# A nanobody against the strand and helix of a DUF5619 protein

This site on a bacterial DUF5619 domain-containing protein posed a mixed chemical problem. A binder had to satisfy the backbone hydrogen-bonding groups of an exposed strand and cover greasy side chains on the neighbouring helix, with charged residues bordering both. All structures and effects described here came from computation, not from experiment.

Target sequence: MKEIFVTVDGMALDFDTARDIARTLALKMNPHTDEMAWFNRRANQFSPSGIMCRFGDTPGWEQYGKTHGGQRKISVNSGEYVFIFT

Starting nanobody: QVQLVESGGGLVQTGGSLRLSCAASGRTSSIYSVGWFRQAPGKEREFVSSIIPKLGIKFYANSVKGRFTISRDNAKNTVYLQMNSLKAEDTAVYYCAADLSPDGPGVLEESYDYWGQGTQVTVSS

Backbone model:
């Protein structure tokens, strides 16, 4: 998976804004992209729900993204929000 | 028209630091984002870092995250790339590029309309 790190300064960043930034980037890289997984560190929430929280040393949402066609991992503000896209 | 001139390249030892500058001239108010790309001999040009100055949003490739920092001068016409903890694999010609299209984040080479001629960075042990 290719990783891109995004740093946003000078504005209050919430999950929805971080997701919009990540989606815009992913669409420019792949017009047919789908969001496969995400993690919201502050809220301690992730998608997809109902999967194992961890798979060995890897978070379950990250493992899901890797095994279901994830090509791009976009980490916003030191991993405060993470998104995996095809 | 926008013109870009890189400077600050040179020879440095592994673990050292360099600061690259990208000076823009011409219709600089039209610039939406500025990016740094690099090309090592025999390799394709690759994304390094970019900035959308008006929004304060910065992008980094995984290979340089934590070591390189992109920034803009208060004068608004110069973008810097501070390169710390340099490694042999950072050896390349570094290009500055400008994207005038406000249609999203510019991490793709194809998004950039104007390019500098490049500055050589050589990291030796």
């Amino acid at each position: 998976m290719k990783e891109i790190f995004v740093t946003v300064d000078g504005m209050a960043l919430d999950f929805d804004t971080a997701r919009d930034i990540a989606r815009t980037l992913a669409l420019k890289m792949n017009p047919h992209t789908d969001e496969m997984a995400w993690f919201n560190r502050r809220a301690n929430q992730f998608s997809p729900s109902g999967i194992m929280c961890r798979f060995g040393d890897t978070p379950g949402w990250e493992q899901y993204g890797k095994t279901h066609g994830g090509q791009r991992k976009i980490s916003v503000n030191s991993g405060e929000y993470v998104f995996i896209f095809t | 028209q926008v013109q870009l001139v890189e400077s600050g390249g040179g020879l440095v030892q592994t673990g050292g630091s360099l600061r690259l500058s990208c000076a823009a001239s011409g219709r600089t108010s039209s610039i939406y984002s500025v990016g740094w790309f690099r090309q090592a001999p025999g390799k394709e040009r690759e994304f390094v870092s970019s900035i959308i100055p008006k929004l304060g949003i910065k992008f980094y490739a995984n290979s340089v995250k934590g070591r390189f920092t992109i920034s803009r001068d208060n004068a608004k016409n110069t973008v810097y790339l501070q390169m710390n903890s340099l490694k042999a694999e950072d050896t390349a010609v570094y290009y500055c590029a400008a994207d005038l299209s406000p249609d999203g984040p510019g991490v793709l080479e194809e998004s950039y309309d104007y390019w500098g001629q490049g500055t050589q960075v050589t990291v030796s042990s």

Numbering runs sequentially along each chain and follows no antibody scheme. In the starting model, binder Gly56, Lys58 and Tyr60 paired backbones with target Asp9, Thr7 and Phe5, while CDR3 lay against the helix. Each variant made one replacement in the best design so far, which I'll call the reference.

## CDR3 against the helix

So here's the deal with the V107W variant: it was predicted to bind the target worse. Binder Val107 had nestled among target Ile4, Leu25 and Met29, and with tryptophan there the complex could not be modelled confidently. The indole was presumably too bulky for a spot that accommodated valine.

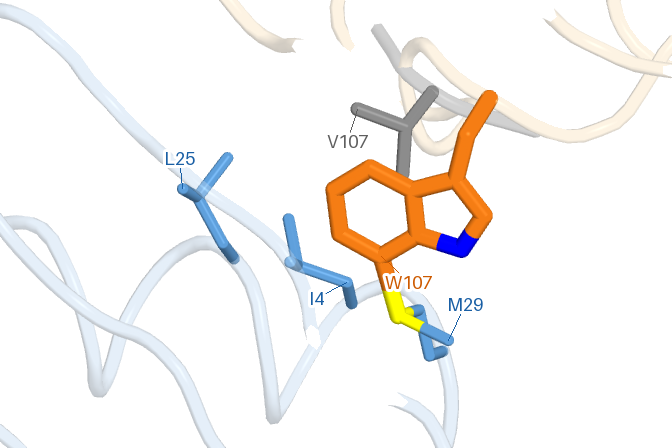
V107W beside target Ile4, Leu25 and Met29, with the old side chain in gray, the new one in orange and target residues in blue. The close-ups each come from a single predicted structure, whose polar contacts are dashed; the text follows the consensus of the predictions, so the two can differ.

Seemingly, the D103Y variant's predicted affinity was lower than that of the reference. Binder Asp103 had formed a salt bridge with target Lys28, and the tyrosine version found no reliable pose. Either the lost charge or the added ring could have been responsible.

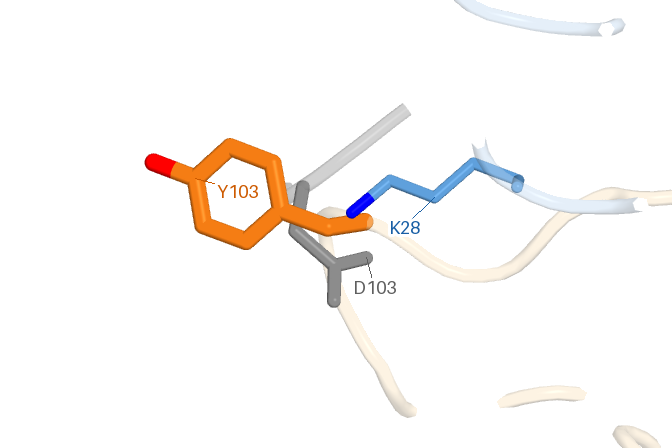
D103Y shown with target Lys28.

## CDR2 along the strand

The K58E variant probably bound worse, going by the prediction. Besides its backbone bond to target Thr7, binder Lys58 had made a salt bridge with target Asp9. Glutamate would put two negative charges close together, although without a trustworthy pose that repulsion remained a guess.

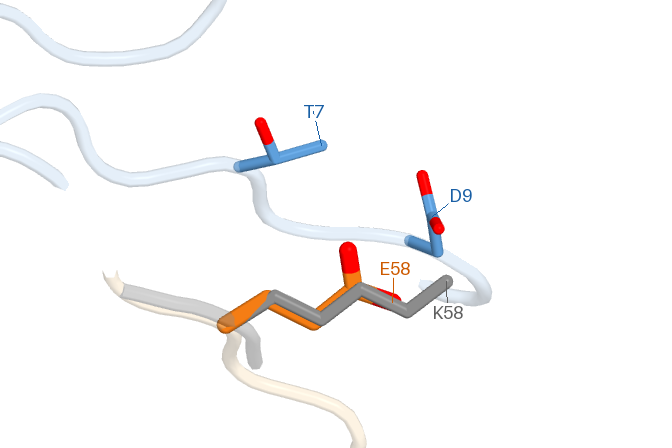
K58E shown with target Thr7 and Asp9.

The binder bearing K58Y was expected to stick less well than the reference. Tyrosine could not replace the salt bridge to target Asp9, and the binder's placement again became uncertain. Since tyrosine is neutral, repulsion alone seemed unlikely to explain both results.

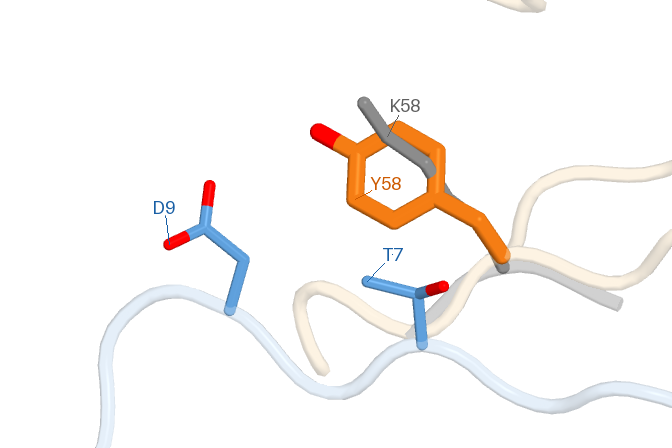
K58Y beside target Thr7 and Asp9.

Here's the deal with the I57V variant: its modelled binding was weaker. Binder Ile57 had rested against target Val8, and trimming one carbon left no dependable pose. The extra hydrophobic reach of isoleucine may have mattered.

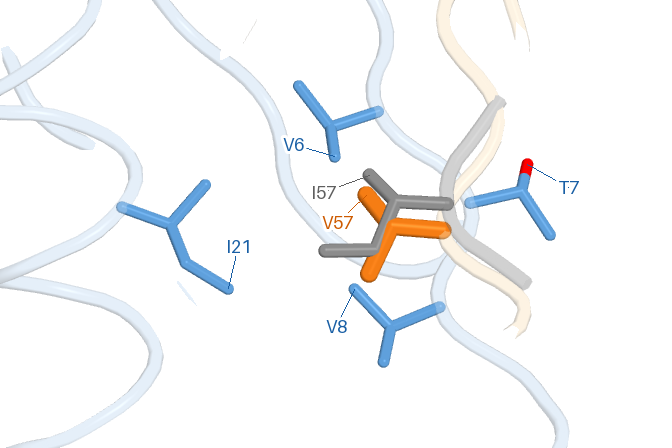
I57V among target Val6, Thr7, Val8 and Ile21.

## The charged borders at target Lys28 and Asp9

The D103V variant's computed affinity appeared lower than the reference's. Valine removed the CDR3 carboxylate that had paired with target Lys28, and no convincing complex emerged. Together with the tyrosine result, this suggested a position suited to a small polar or acidic residue.

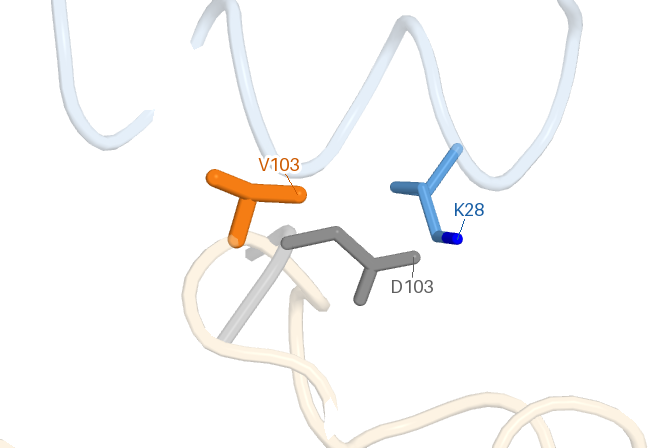
D103V next to target Lys28.

The G56K variant probably bound about equally well, as modelled. The new CDR2 lysine kept glycine's backbone bond to target Asp9 and added packing against that residue, but formed no salt bridge. With no evident gain, the starting design remained the reference.

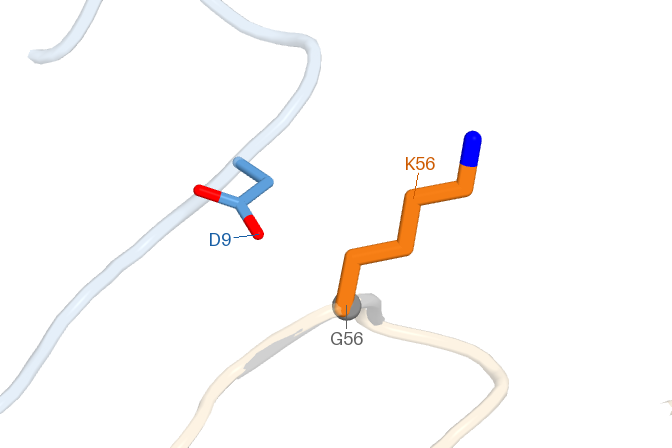
G56K next to target Asp9.

## The helix face around target Thr24

The binder bearing P105F was predicted to stick better than the reference. In CDR3, Pro105 had touched target Thr24 and Leu25. Phenylalanine kept both contacts and also reached target Ile21, while binder Asp103 lost its salt bridge to target Lys28. Broader hydrophobic coverage apparently outweighed that loss, and P105F was carried forward.

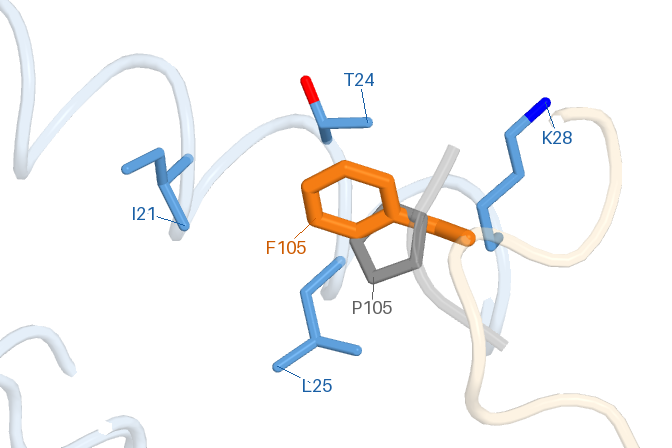
P105F with target Ile21, Thr24, Leu25 and Lys28.

## Opposite target Thr7

So here's the deal with K58S: this variant was computed to bind better. Serine preserved the backbone bond to target Thr7 and gave up the salt bridge to Asp9. The contacts alone did not explain the gain, but immobilizing and partly desolvating a long lysine can cost more than an exposed ion pair returns. Ser58 joined Phe105 in the reference.

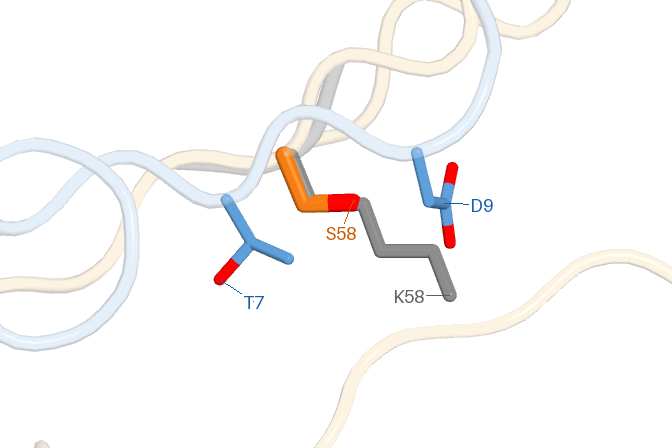
K58S alongside target Thr7 and Asp9.

Seemingly, the S58R variant had lower predicted affinity than this new reference. Arginine kept the backbone bond, leaned on target Thr7 and restored the salt bridge to Asp9. Those additions may not have repaid the cost of accommodating a long side chain, and serine stayed.

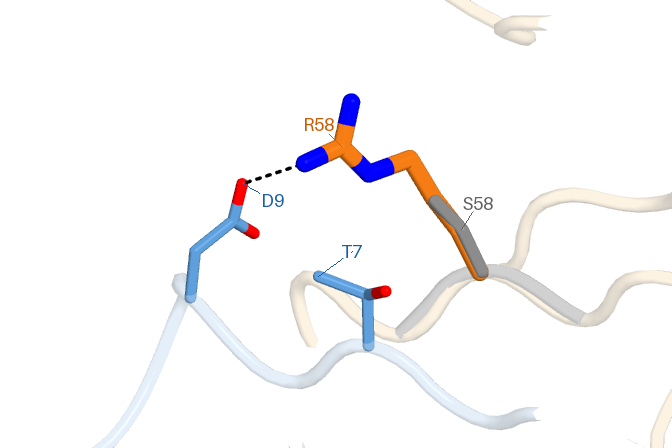
S58R with target Thr7 and Asp9.

## CDR3 from target Ile21 to Lys28

The F105W variant probably bound better, according to the modelling. Tryptophan retained the contacts with target Ile21 and Thr24 but not Leu25. Elsewhere, binder Val107 regained a contact with target Ile4 that had lapsed, and binder Leu108 came off target Lys28. The larger ring may have reseated the loop more favorably, and Trp105 was kept.

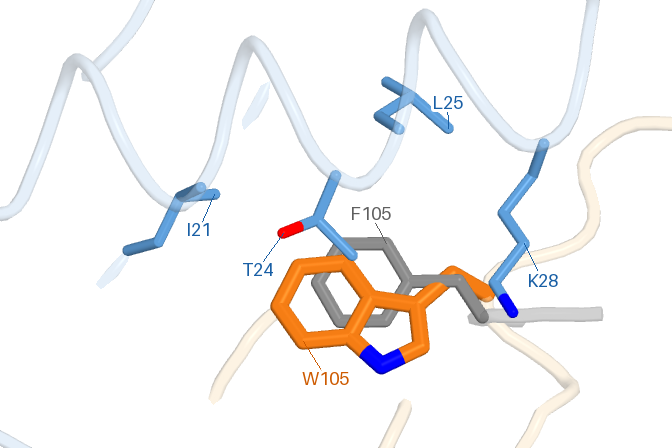
F105W near target Ile21, Thr24, Leu25 and Lys28.

The binder bearing D103E was predicted to stick far worse than the reference. By now binder Asp103 made a backbone hydrogen bond to target Lys28, which glutamate preserved. However, binder Ile57 lost a contact it had acquired with target Met11, and binder Val107 left target Ile4, while binder Leu108 returned to Lys28. One extra methylene seemed to disturb packing across the interface, even with the charge unchanged.

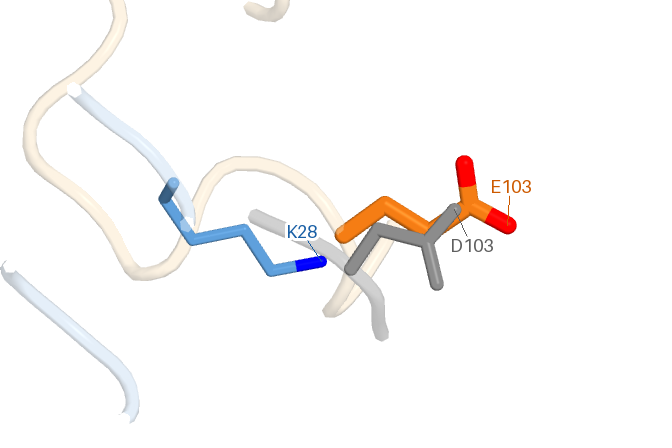
D103E beside target Lys28.

## The rim at target Gly10 and Lys28

The deal with the G56R variant was that its modelled binding stayed about the same. In the reference, binder Gly56 bonded to the backbones of both target Asp9 and Gly10. Arginine kept only the Asp9 bond and packed against that residue, while binder Ile57 lost touch with target Met11. The gains and losses plausibly cancelled, and glycine was retained.

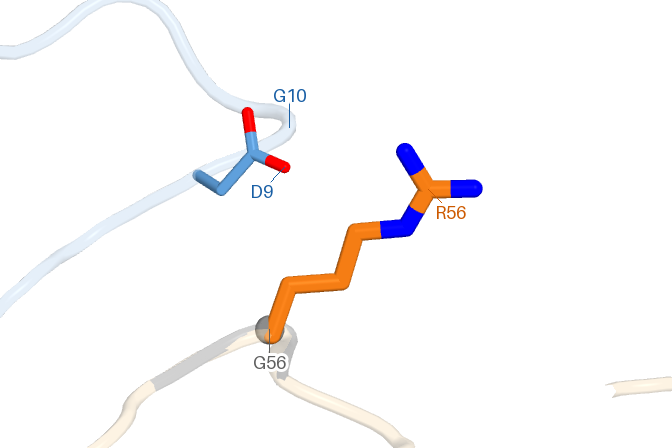
G56R with target Asp9 and Gly10.

The S111E variant's expected affinity came out below the reference's. Ser111 in CDR3 had made no consistent contact with the target, whereas glutamate formed a salt bridge with target Lys28. The contacts offered no clear reason for the decline, though desolvating the new charge might have contributed.

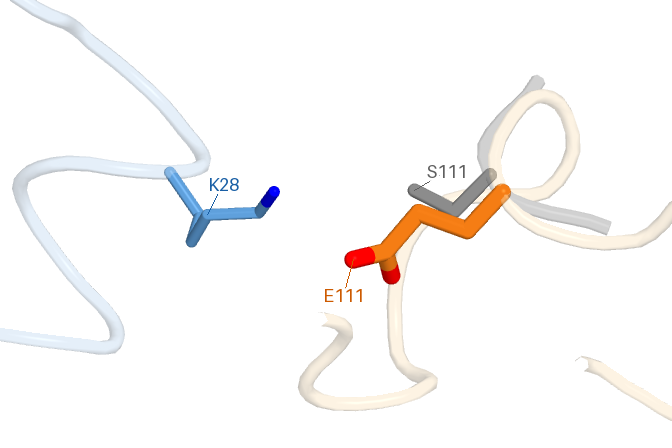
S111E shown with target Lys28.

## The strand pairing at binder position 58

The S58K variant probably bound far worse, by the prediction. Restoring the original lysine kept the bond to target Thr7 and recovered the Asp9 salt bridge. However, binder Gly56 lost its backbone bond to target Gly10, and binder Ile57 lost target Met11. The long side chain may have kept CDR2 from settling against the target's loop.

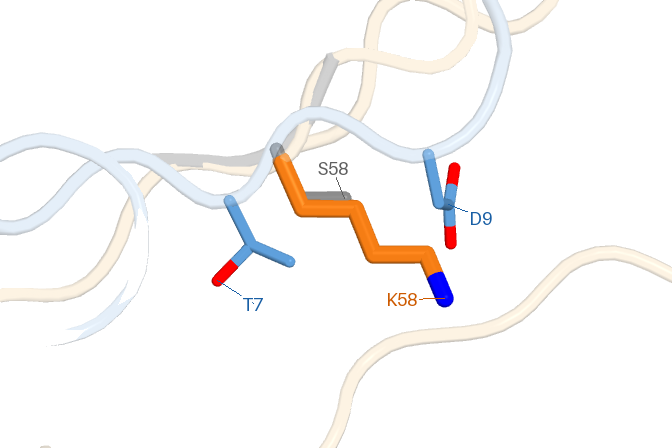
S58K next to target Thr7 and Asp9.

The binder bearing S58Y was computed to stick far worse than the reference. Tyrosine held the backbone bond and added packing on target Thr7, and binder Leu108 picked up target Lys28 and Met29. Meanwhile, binder Ile57 lost its contact with target Ile21. Bulk at position 58 again seemed unhelpful, even without a charge.

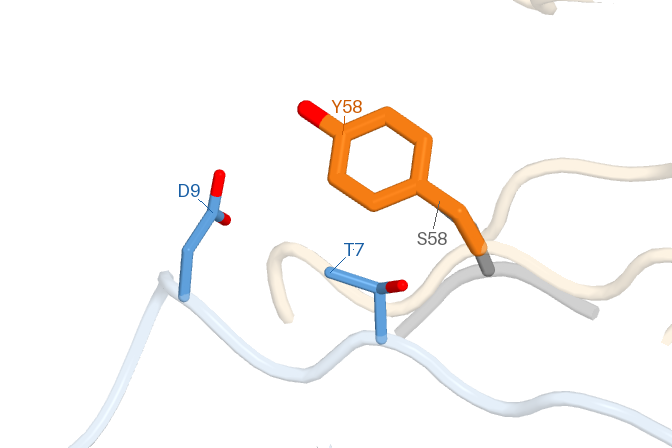
S58Y near target Thr7 and Asp9.

## The whole interface

The best design carried K58S and P105W relative to the start. It was predicted to bind far better than the starting nanobody, and its interface was modelled with confidence.

Final sequence: QVQLVESGGGLVQTGGSLRLSCAASGRTSSIYSVGWFRQAPGKEREFVSSIIPKLGISFYANSVKGRFTISRDNAKNTVYLQMNSLKAEDTAVYYCAADLSPDGWGVLEESYDYWGQGTQVTVSS

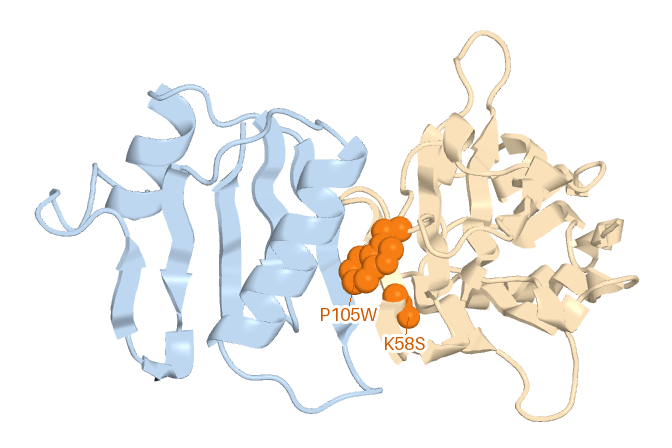
The final complex, with the target in pale blue, the binder in pale orange and the side chains changed by K58S and P105W as orange spheres.

Along the strand and its loop, the predictions favored backbone pairing from binder Gly56, Ser58 and Tyr60, supported by hydrophobic side chains. Binder Ile57 covered target Val8, Met11 and Ile21, and binder Phe59 covered target Ile4, Val6 and Leu25. At the ends, binder Leu55 met target Met11, and framework Asn62 and Lys65 rested on target Phe5. Small serine did best at position 58, while position 56 tolerated lysine or arginine without benefit.

On the helix side, the predictions favored a large aromatic at binder position 105 against target Ile21 and Thr24, a compact valine at 107 against target Ile4 and Met29, and a short aspartate at 103 beside target Lys28. They argued against shortening Ile57, enlarging Val107 to tryptophan, or putting long or bulky residues at 58. They also discouraged chasing the border charges, since every replacement that added a salt bridge to target Asp9 or Lys28 lowered the predicted affinity.